# Antibody edits against an antibiotic biosynthesis monooxygenase

The target, an antibiotic biosynthesis monooxygenase from Labrenzia sp. VG12: MFAVTVLFQIKEGQMDAFMPLMIDNAQASMRLEPGCRQFDVCCDAARPHDVFLYEIYDDEAAFKAHLQTAHFLSFDAAVADMIREKTVRTYLQVAQ

The starting antibody Fv: VH: EVQLVESGGGLIQPGGSLRLSCVVSGFALRFYEMSWIRQAPGKGLEWVSVILVSATTYYADSVKGRFTISRDSSQNTLYLQMNSLRAEDTAVYYCARLQRKDEAWGQGTLVTVSS VL: DIQMTQSPSPLSASVGDRVTITCQASQDIVGILNWYQQKPGKAPKLLIHDASTLQAGVPSRFSGSGSGTDFTFTISSLQPEDIATYYCQQPGENSYTFGGGTKVEIK

This is the structural model for those sequences.
């Protein structure tokens, strides 16, 4: 298994536009990608501009395939101007 | 206890209009894509429409321009507005949350389009 | 749009028989294909997702296999409660497609 974490810091006033697009991408990934095992979208009122993703793929190739999907590319383009900062980390070992 | 309850079906003449409702409970509608699926008597399943969390909508070619999917997230209710109804629209209409690992379907509401 | 061709339809078999239903996609759908059971007067029930993964609580006599364009659903030993119509289903980018269905009847 291959895990990916993403922390988005969203620009002020952009969360209401960002979150529905983020959830659409998460649900499309689960629906359309056989290599996507889990895709969690997390937020917390204490950090109202943060959105945290926890993603699990079969392997790194499945994650690279995710980055080439129409739903990801559409999401990425649509939200580009809403993001103040994006931090991505990857993990080769996952214990469940 | 996820539940989906459709209503608003009935008998209507060709060219008429109906609005179907689907009241959901056990989950917040605003976080899920939602679909309408129909089944003509004695026939197979046909997907009709989907509304995404972003409110983007898609329709089967057979209903495009006549049907409108919408929702009221504050009332946890999904809608299907059906205009210019035809005899071939006669079916049981299901609302569904089509999610690969945790699907939910209603029991359906019958729409009959007949003179 | 992707077309799903399902066969046979209908199908008659005896209790205890091995039943096989096939579904062919008009183009490569990799491994995202679902199988549904629908009993008369009831809403469809998802049995198998991702071609071969059983939903929780689904009996082990049900199985699925395949990838690409050709998929198979099998009941290893048909039971009386398995009388139903079975559908394959494929999610698309902006639509869903069901196969035409296979009505399974007891001889």

The site centered on a helical stretch of the target carrying P20, I23, D24, Q27, M30, R31 and L32, followed by loop residues E33, P34 and C36 and strand residue R37. All structures and binding outcomes here came from computation, not experiment.

Antibody residues are marked VH or VL and numbered sequentially along each chain; unmarked residues belong to the target.

## 1. VH R100E + VL P91G

VH R100, in CDR-H3, packed on M30 and hydrogen-bonded to the backbone of M30 and C36. VL P91, in CDR-L3, lay against R31 and L32.

Predicted binding was far weaker, and the starting design remained the running best. No reliable pose emerged. Glutamate cannot donate hydrogen bonds to backbone carbonyls as arginine does, and glycine loosens a loop, so either edit could have been responsible.

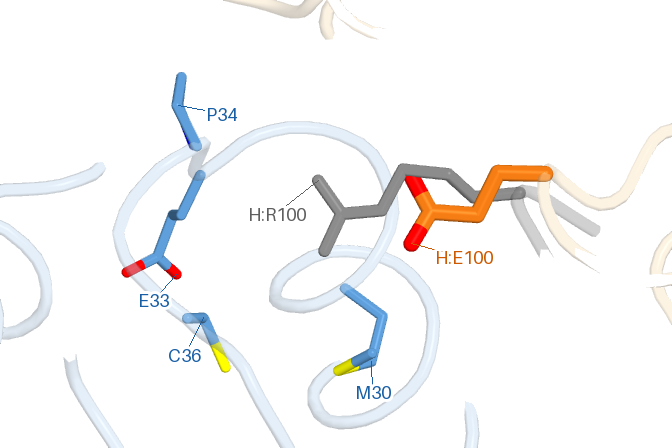
VH R100E near M30, E33, P34 and C36, with the old side chain gray, the new one orange and target residues blue. Here and below, any dashes link polar atoms that lie close in one sampled model; the discussion ignores those that don't recur across predictions.

## 2. VH F31G + VH K101N

VH F31, in CDR-H1, rested on I23 and made a backbone hydrogen bond to Q27. VH K101 touched M30 and bonded to the R37 backbone.

Computed binding held level, and neither edit was kept. VH G31 preserved only the Q27 bond, while VH N101 made no lasting contact. VH E33 lost its bond to Q27, and VH R100 gained one to the P34 backbone. Both replaced side chains appeared dispensable.

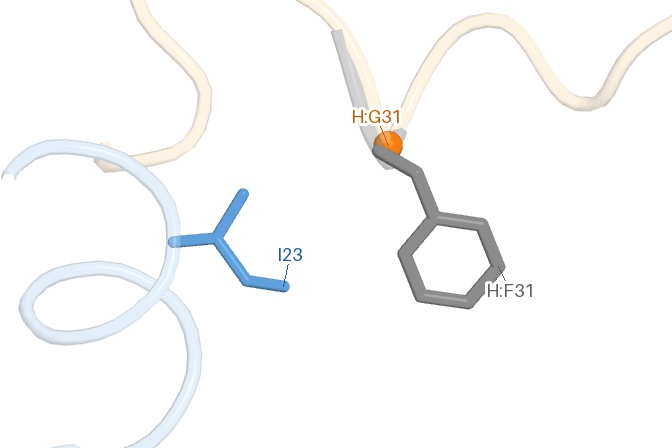
VH F31G beside I23.

## 3. VH F31L + VH T56I

The ring of VH F31 contacted I23, whereas VH T56, in CDR-H2, had no stable partner on the target.

Predicted affinity increased, and this pair became the running best. VH L31 kept the backbone bond to Q27 without packing on I23, and VH I56 made no persistent contact. The contacts did not explain the gain.

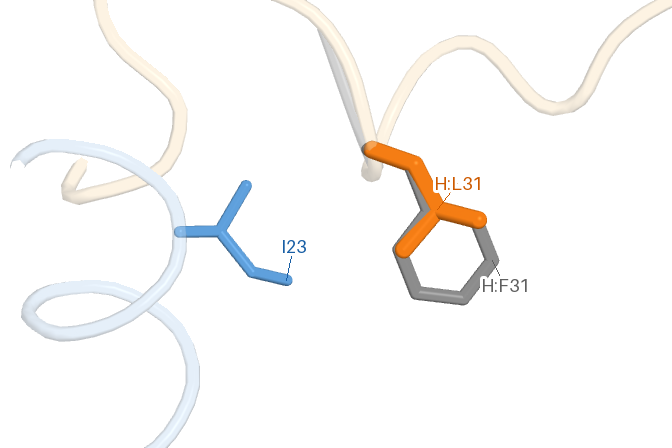
VH F31L beside I23.

## 4. VH R100P + VL E93Q

In the running best, VH R100 packed on M30 and bonded to the backbone of M30, E33 and C36. VL E93 only grazed R31 and L32.

The pair came out behind in the prediction and was dropped. VH P100 merely brushed M30. New packing by VL Q93 on L32 and VH Q99 on Q27 apparently could not replace the arginine's hydrogen bonds.

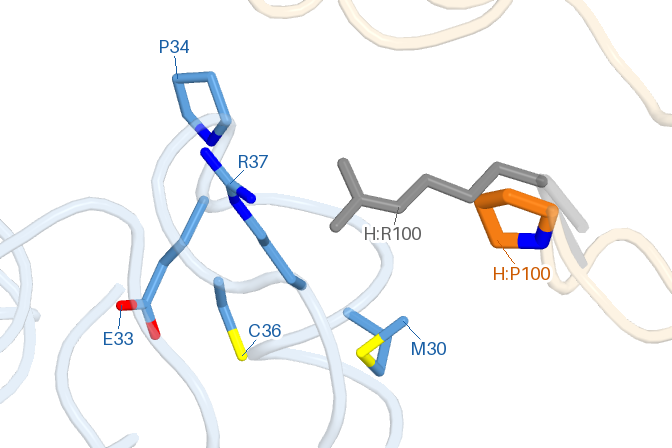
VH R100P near M30, E33, P34, C36 and R37.

## 5. VH V53R + VH K101Y

VH V53, in CDR-H2, sat against P20 and I23 and made a backbone hydrogen bond to D24. VH K101 bonded to the R37 backbone.

Computed binding went down sharply, and the edits were discarded. The complex could not be modelled with confidence. A long, charged arginine probably suited the nonpolar P20 and I23 patch poorly, though the tyrosine may also have interfered.

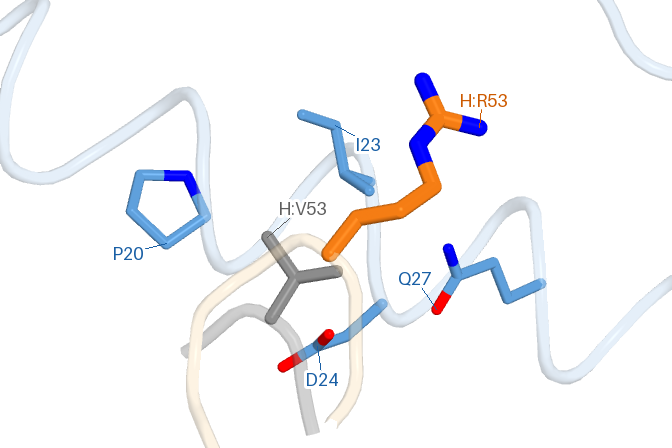
VH V53R near P20, I23, D24 and Q27.

## 6. VL G92Q + VL Y96Q

Within CDR-L3, VL G92 skimmed R31 and L32, and VL Y96 packed on R31.

Predicted binding was weaker, so the running best stood. VL Q92 stayed marginal and VL Q96 lost steady contact. R31 gained a backbone hydrogen bond with VL P91 and a salt bridge with VL E93, but these polar additions did not rescue the pair.

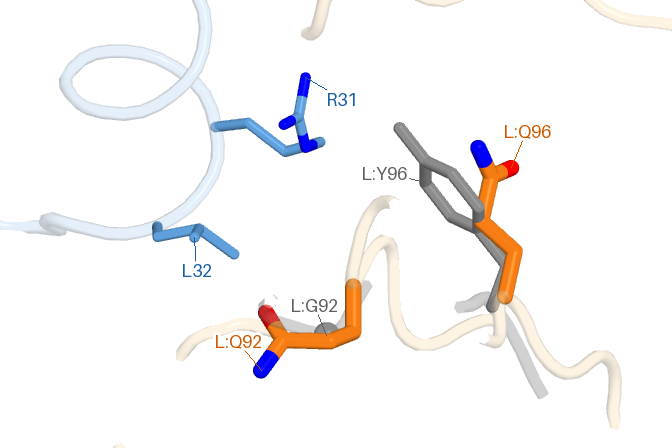
VL G92Q + VL Y96Q beside R31 and L32.

## 7. VH Y32I + VH R100G

VH Y32, in CDR-H1, lightly touched Q27. VH R100 bonded to the target backbone at M30, E33 and C36.

This combination was computed to be strongly unfavorable and was set aside. VH I32 still grazed Q27 and VH Q99 packed on it, but VH G100 held no contact and VH K101 lost its R37 bond. Removing the arginine likely loosened CDR-H3's hold, possibly compounded by losing the tyrosine ring.

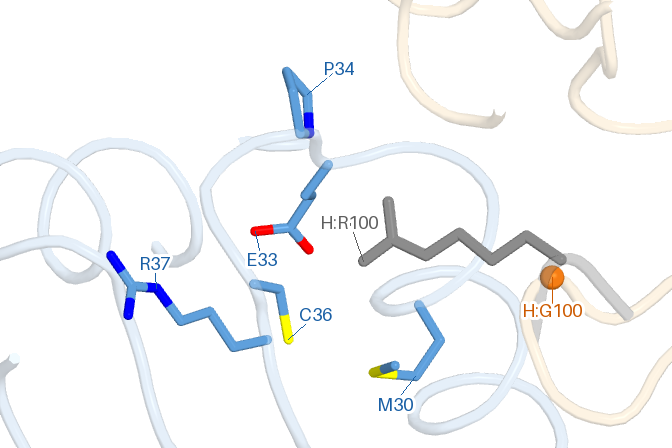
VH R100G near M30, E33, P34, C36 and R37.

## 8. VL D50W + VL E93L

VL D50, in CDR-L2, had no regular contact with the target, and VL E93 brushed R31 and L32.

Predicted affinity was essentially unchanged, and the pair was not adopted. VL W50 spread over R31, L32, E33 and P34, while VL L93 packed on L32 and made a backbone bond to R31. VH R100 lost its bond to E33, which may have offset the extra packing.

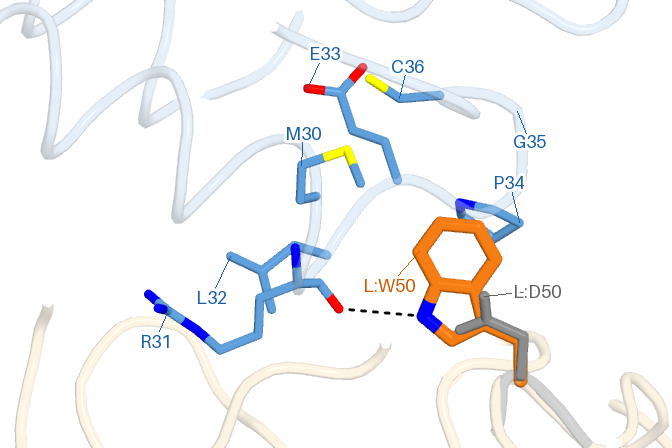
VL D50W near the target stretch from M30 to C36.

## 9. VH S54F + VL P91G

VH S54, in CDR-H2, touched P20 and hydrogen-bonded to D24 through both backbone and side chain. VL P91 packed on R31.

The variant fell far behind in the prediction and was abandoned. It yielded no trustworthy pose. Phenylalanine lacks the hydroxyl that paired with D24 and may have crowded the helix, but VL P91G had also been part of the large drop in trial 1.

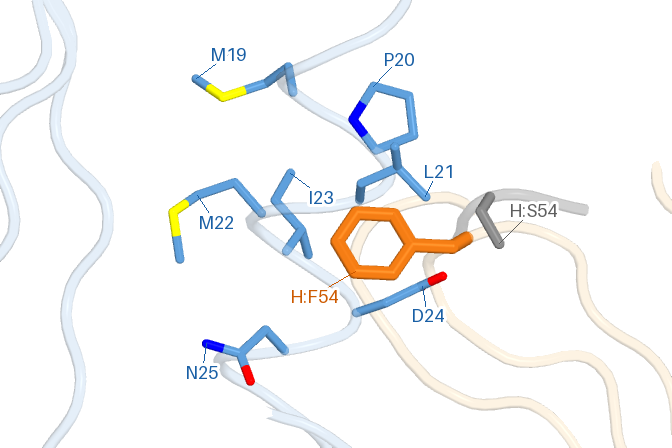
VH S54F, laid onto the earlier design's pose, near P20, L21, I23 and D24.

## 10. VH L31P + VL P91L

VH L31 made a backbone bond to Q27, and VL P91 lay against R31.

Computed binding dropped steeply, leaving the running best in place. Both contacts survived, and VL I32 even gained a backbone-to-backbone bond with R31. The contacts therefore offered no explanation; adding or removing a proline may have strained either loop.

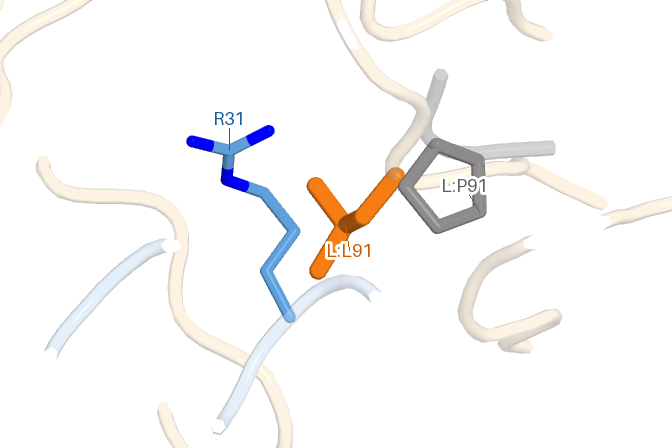
VL P91L beside R31.

## 11. VH R100Y + VL E93Y

VH R100 combined packing on M30 with its backbone bonds, while VL E93 sat at the fringe of R31 and L32.

Predicted binding was much weaker, and neither tyrosine was kept. VH Y100 packed on M30 without the hydrogen bonds, and VL Y93 just grazed R31. Bulk alone seemed a poor substitute for arginine's guanidinium group.

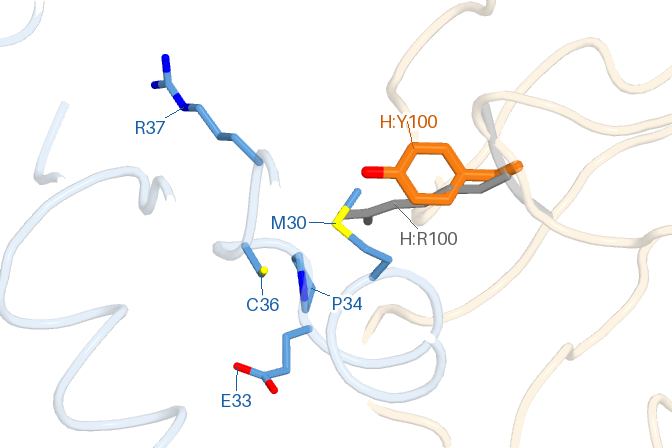
VH R100Y near M30, E33, P34, C36 and R37.

## 12. VH Y32F + VL Y96V

VH Y32 brushed Q27, and VL Y96 rested on R31.

The prediction was about even, so nothing was carried forward. VH F32 still brushed Q27, while VL V96 lost steady contact. Neither tyrosine hydroxyl looked essential, and even the ring at VL 96 could be spared in this pairing.

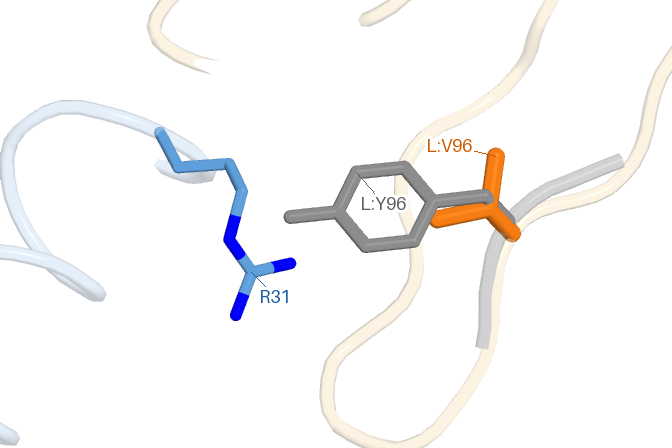
VL Y96V beside R31.

## 13. VH E33Q + VH V53L

VH E33, in CDR-H1, formed a salt bridge with R31 and a backbone bond to Q27. VH V53 contacted P20, I23 and D24.

Predicted affinity decreased greatly, and the pair was rejected. VH Q33 retained only the Q27 bond, while VH L53 reproduced valine's contacts. Glutamine may have left R31 poorly partnered, or leucine may have fitted the helix less snugly.

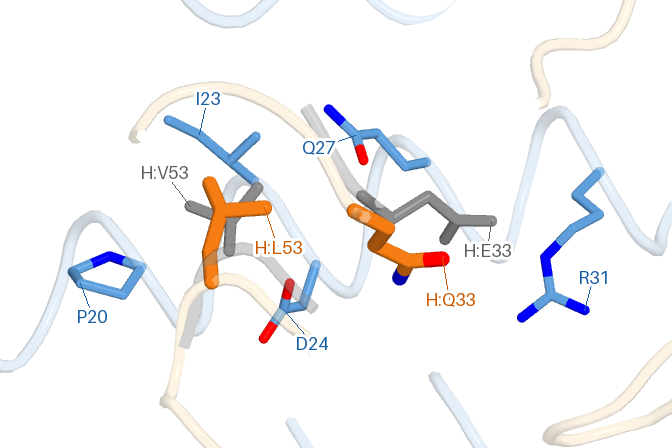
VH V53L + VH E33Q near P20, I23, D24, Q27 and R31.

## 14. VH S54Y + VL Y96E

VH S54 touched P20 and bonded to D24, and VL Y96 packed on R31.

Computed binding went down heavily, and the running best was retained. No dependable pose was found, even with an acid offered near R31. A large ring at VH 54 was again a plausible cause, although the glutamate could have contributed.

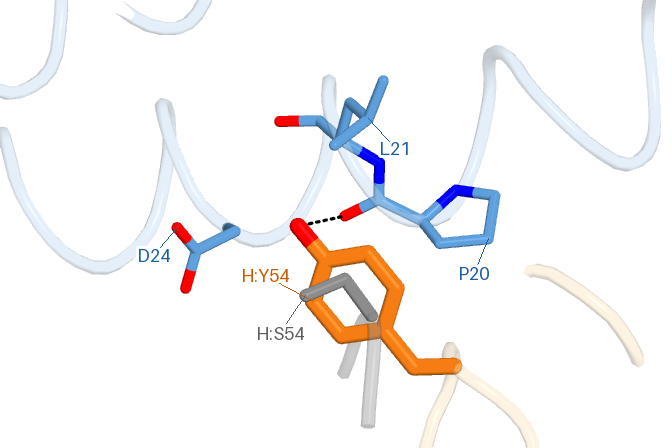
VH S54Y near P20, L21 and D24.

## 15. VH E33M + VL Y96F

Both old residues met R31, VH E33 through its salt bridge and VL Y96 through packing.

Predicted binding was stronger, and both edits entered the running best. VH M33 kept the backbone bond to Q27 and packed on R31, as did the ring of VL F96. The salt bridge was thus not required, so its loss alone was unlikely to explain trial 13. Nonpolar groups may have suited arginine's long aliphatic stem while being cheaper to strip of water.

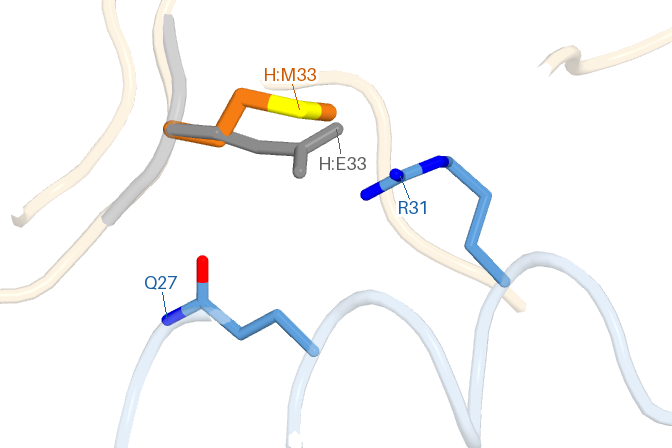
VH E33M beside Q27 and R31.

## 16. VH S54H + VL P91Y

VH S54 still engaged P20 and D24, and VL P91 still lay against R31.

These edits were computed to be highly unfavorable and were dropped. VH H54 kept the D24 bonds and packed on P20, L21 and D24, while VH V53 added packing on D24. VL Y91 touched R31, but VL G92 lost a backbone bond to it that the running best had made. The larger side chains may have distorted the fit despite the added contacts.

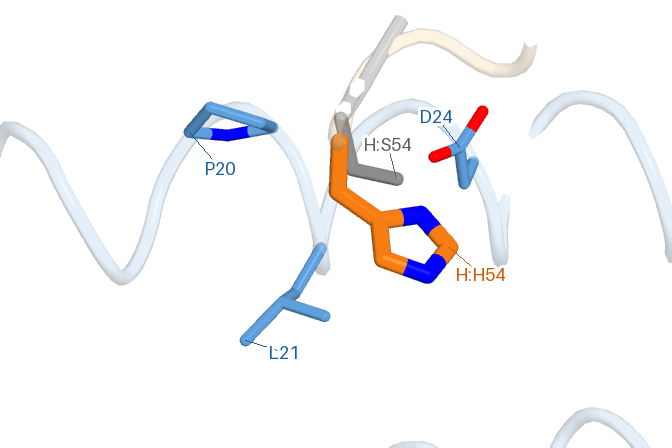
VH S54H near P20, L21 and D24.

## 17. VH Y32L + VL F96L

VH Y32 made slight contact with Q27, and VL F96 packed on R31.

The pair came out far behind in the prediction and was not kept. VH L32 still grazed Q27, VL L96 lost steady contact, and VL P91 shifted from R31 to L32. Since trial 12 had tolerated valine at VL 96, the missing ring at VH 32 was a suspect, perhaps because it supported the loop's shape.

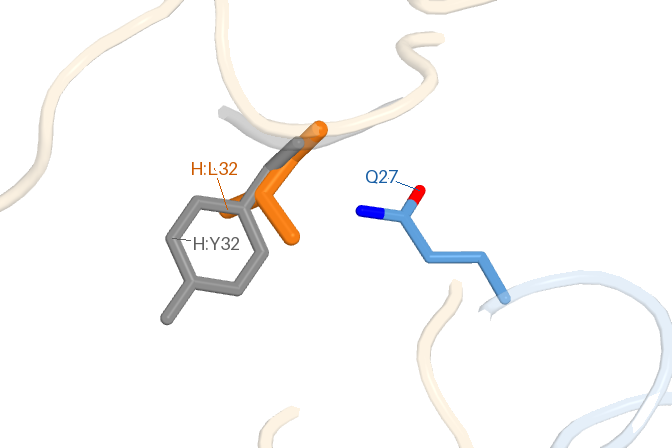
VH Y32L beside Q27.

## 18. VH L52F + VL G92A

VH L52, in CDR-H2, packed on D24, and VL G92 made a backbone bond to R31.

Computed binding went up, making this the running best. VH F52 also packed on D24. VL A92 only grazed R31 and L32, and VL I32 lost its packing on L32. The contacts left the gain unexplained, though a broader ring or a stiffer CDR-L3 might have helped.

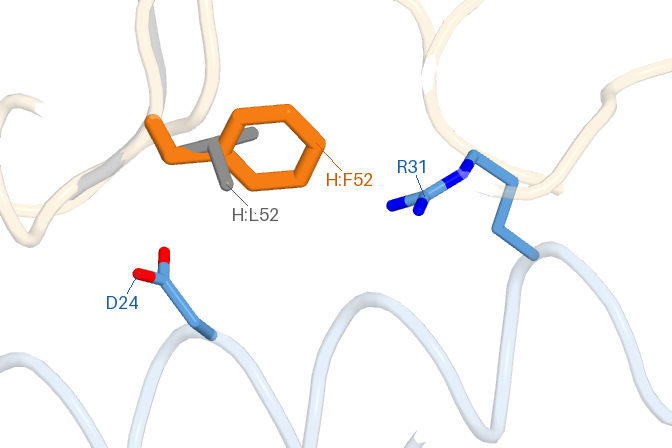
VH L52F near D24 and R31.

## The best design and what the target wants

Trial 18 gave the overall best, carrying VH F31L + E33M + L52F + T56I and VL G92A + Y96F. Its predicted binding was far stronger than the starting design's, with a confidently modelled interface.

The final design: VH: EVQLVESGGGLIQPGGSLRLSCVVSGFALRLYMMSWIRQAPGKGLEWVSVIFVSAITYYADSVKGRFTISRDSSQNTLYLQMNSLRAEDTAVYYCARLQRKDEAWGQGTLVTVSS VL: DIQMTQSPSPLSASVGDRVTITCQASQDIVGILNWYQQKPGKAPKLLIHDASTLQAGVPSRFSGSGSGTDFTFTISSLQPEDIATYYCQQPAENSFTFGGGTKVEIK

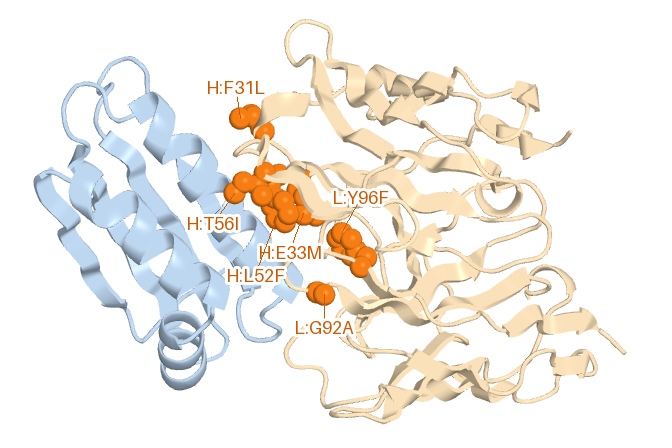
The whole final complex, with the target pale blue, the binder pale orange and side chains that differ from the start as orange spheres.

Every edit came in a pair, so preferences at single positions remain inferences. The predictions favored arginine at VH 100, where it could hydrogen-bond to the backbone of M30, E33, P34 and C36. Along the helix, they favored compact VH V53 against P20 and I23, small polar VH S54 at D24, and VH F52 packed beside it. VH L31 and VH M33 held Q27 through backbone bonds.

Around R31, the predictions favored nonpolar packing from VH M33, VL P91 and VL F96, with a backbone bond from VL E93 and a small residue at VL 92. VL I32 covered E33 and P34.

They argued against replacing VH R100 or VL P91, enlarging VH 53 or VH 54, or removing the aromatic ring at VH 32. Extra contacts, such as those of tryptophan at VL 50, were not enough to raise predicted affinity.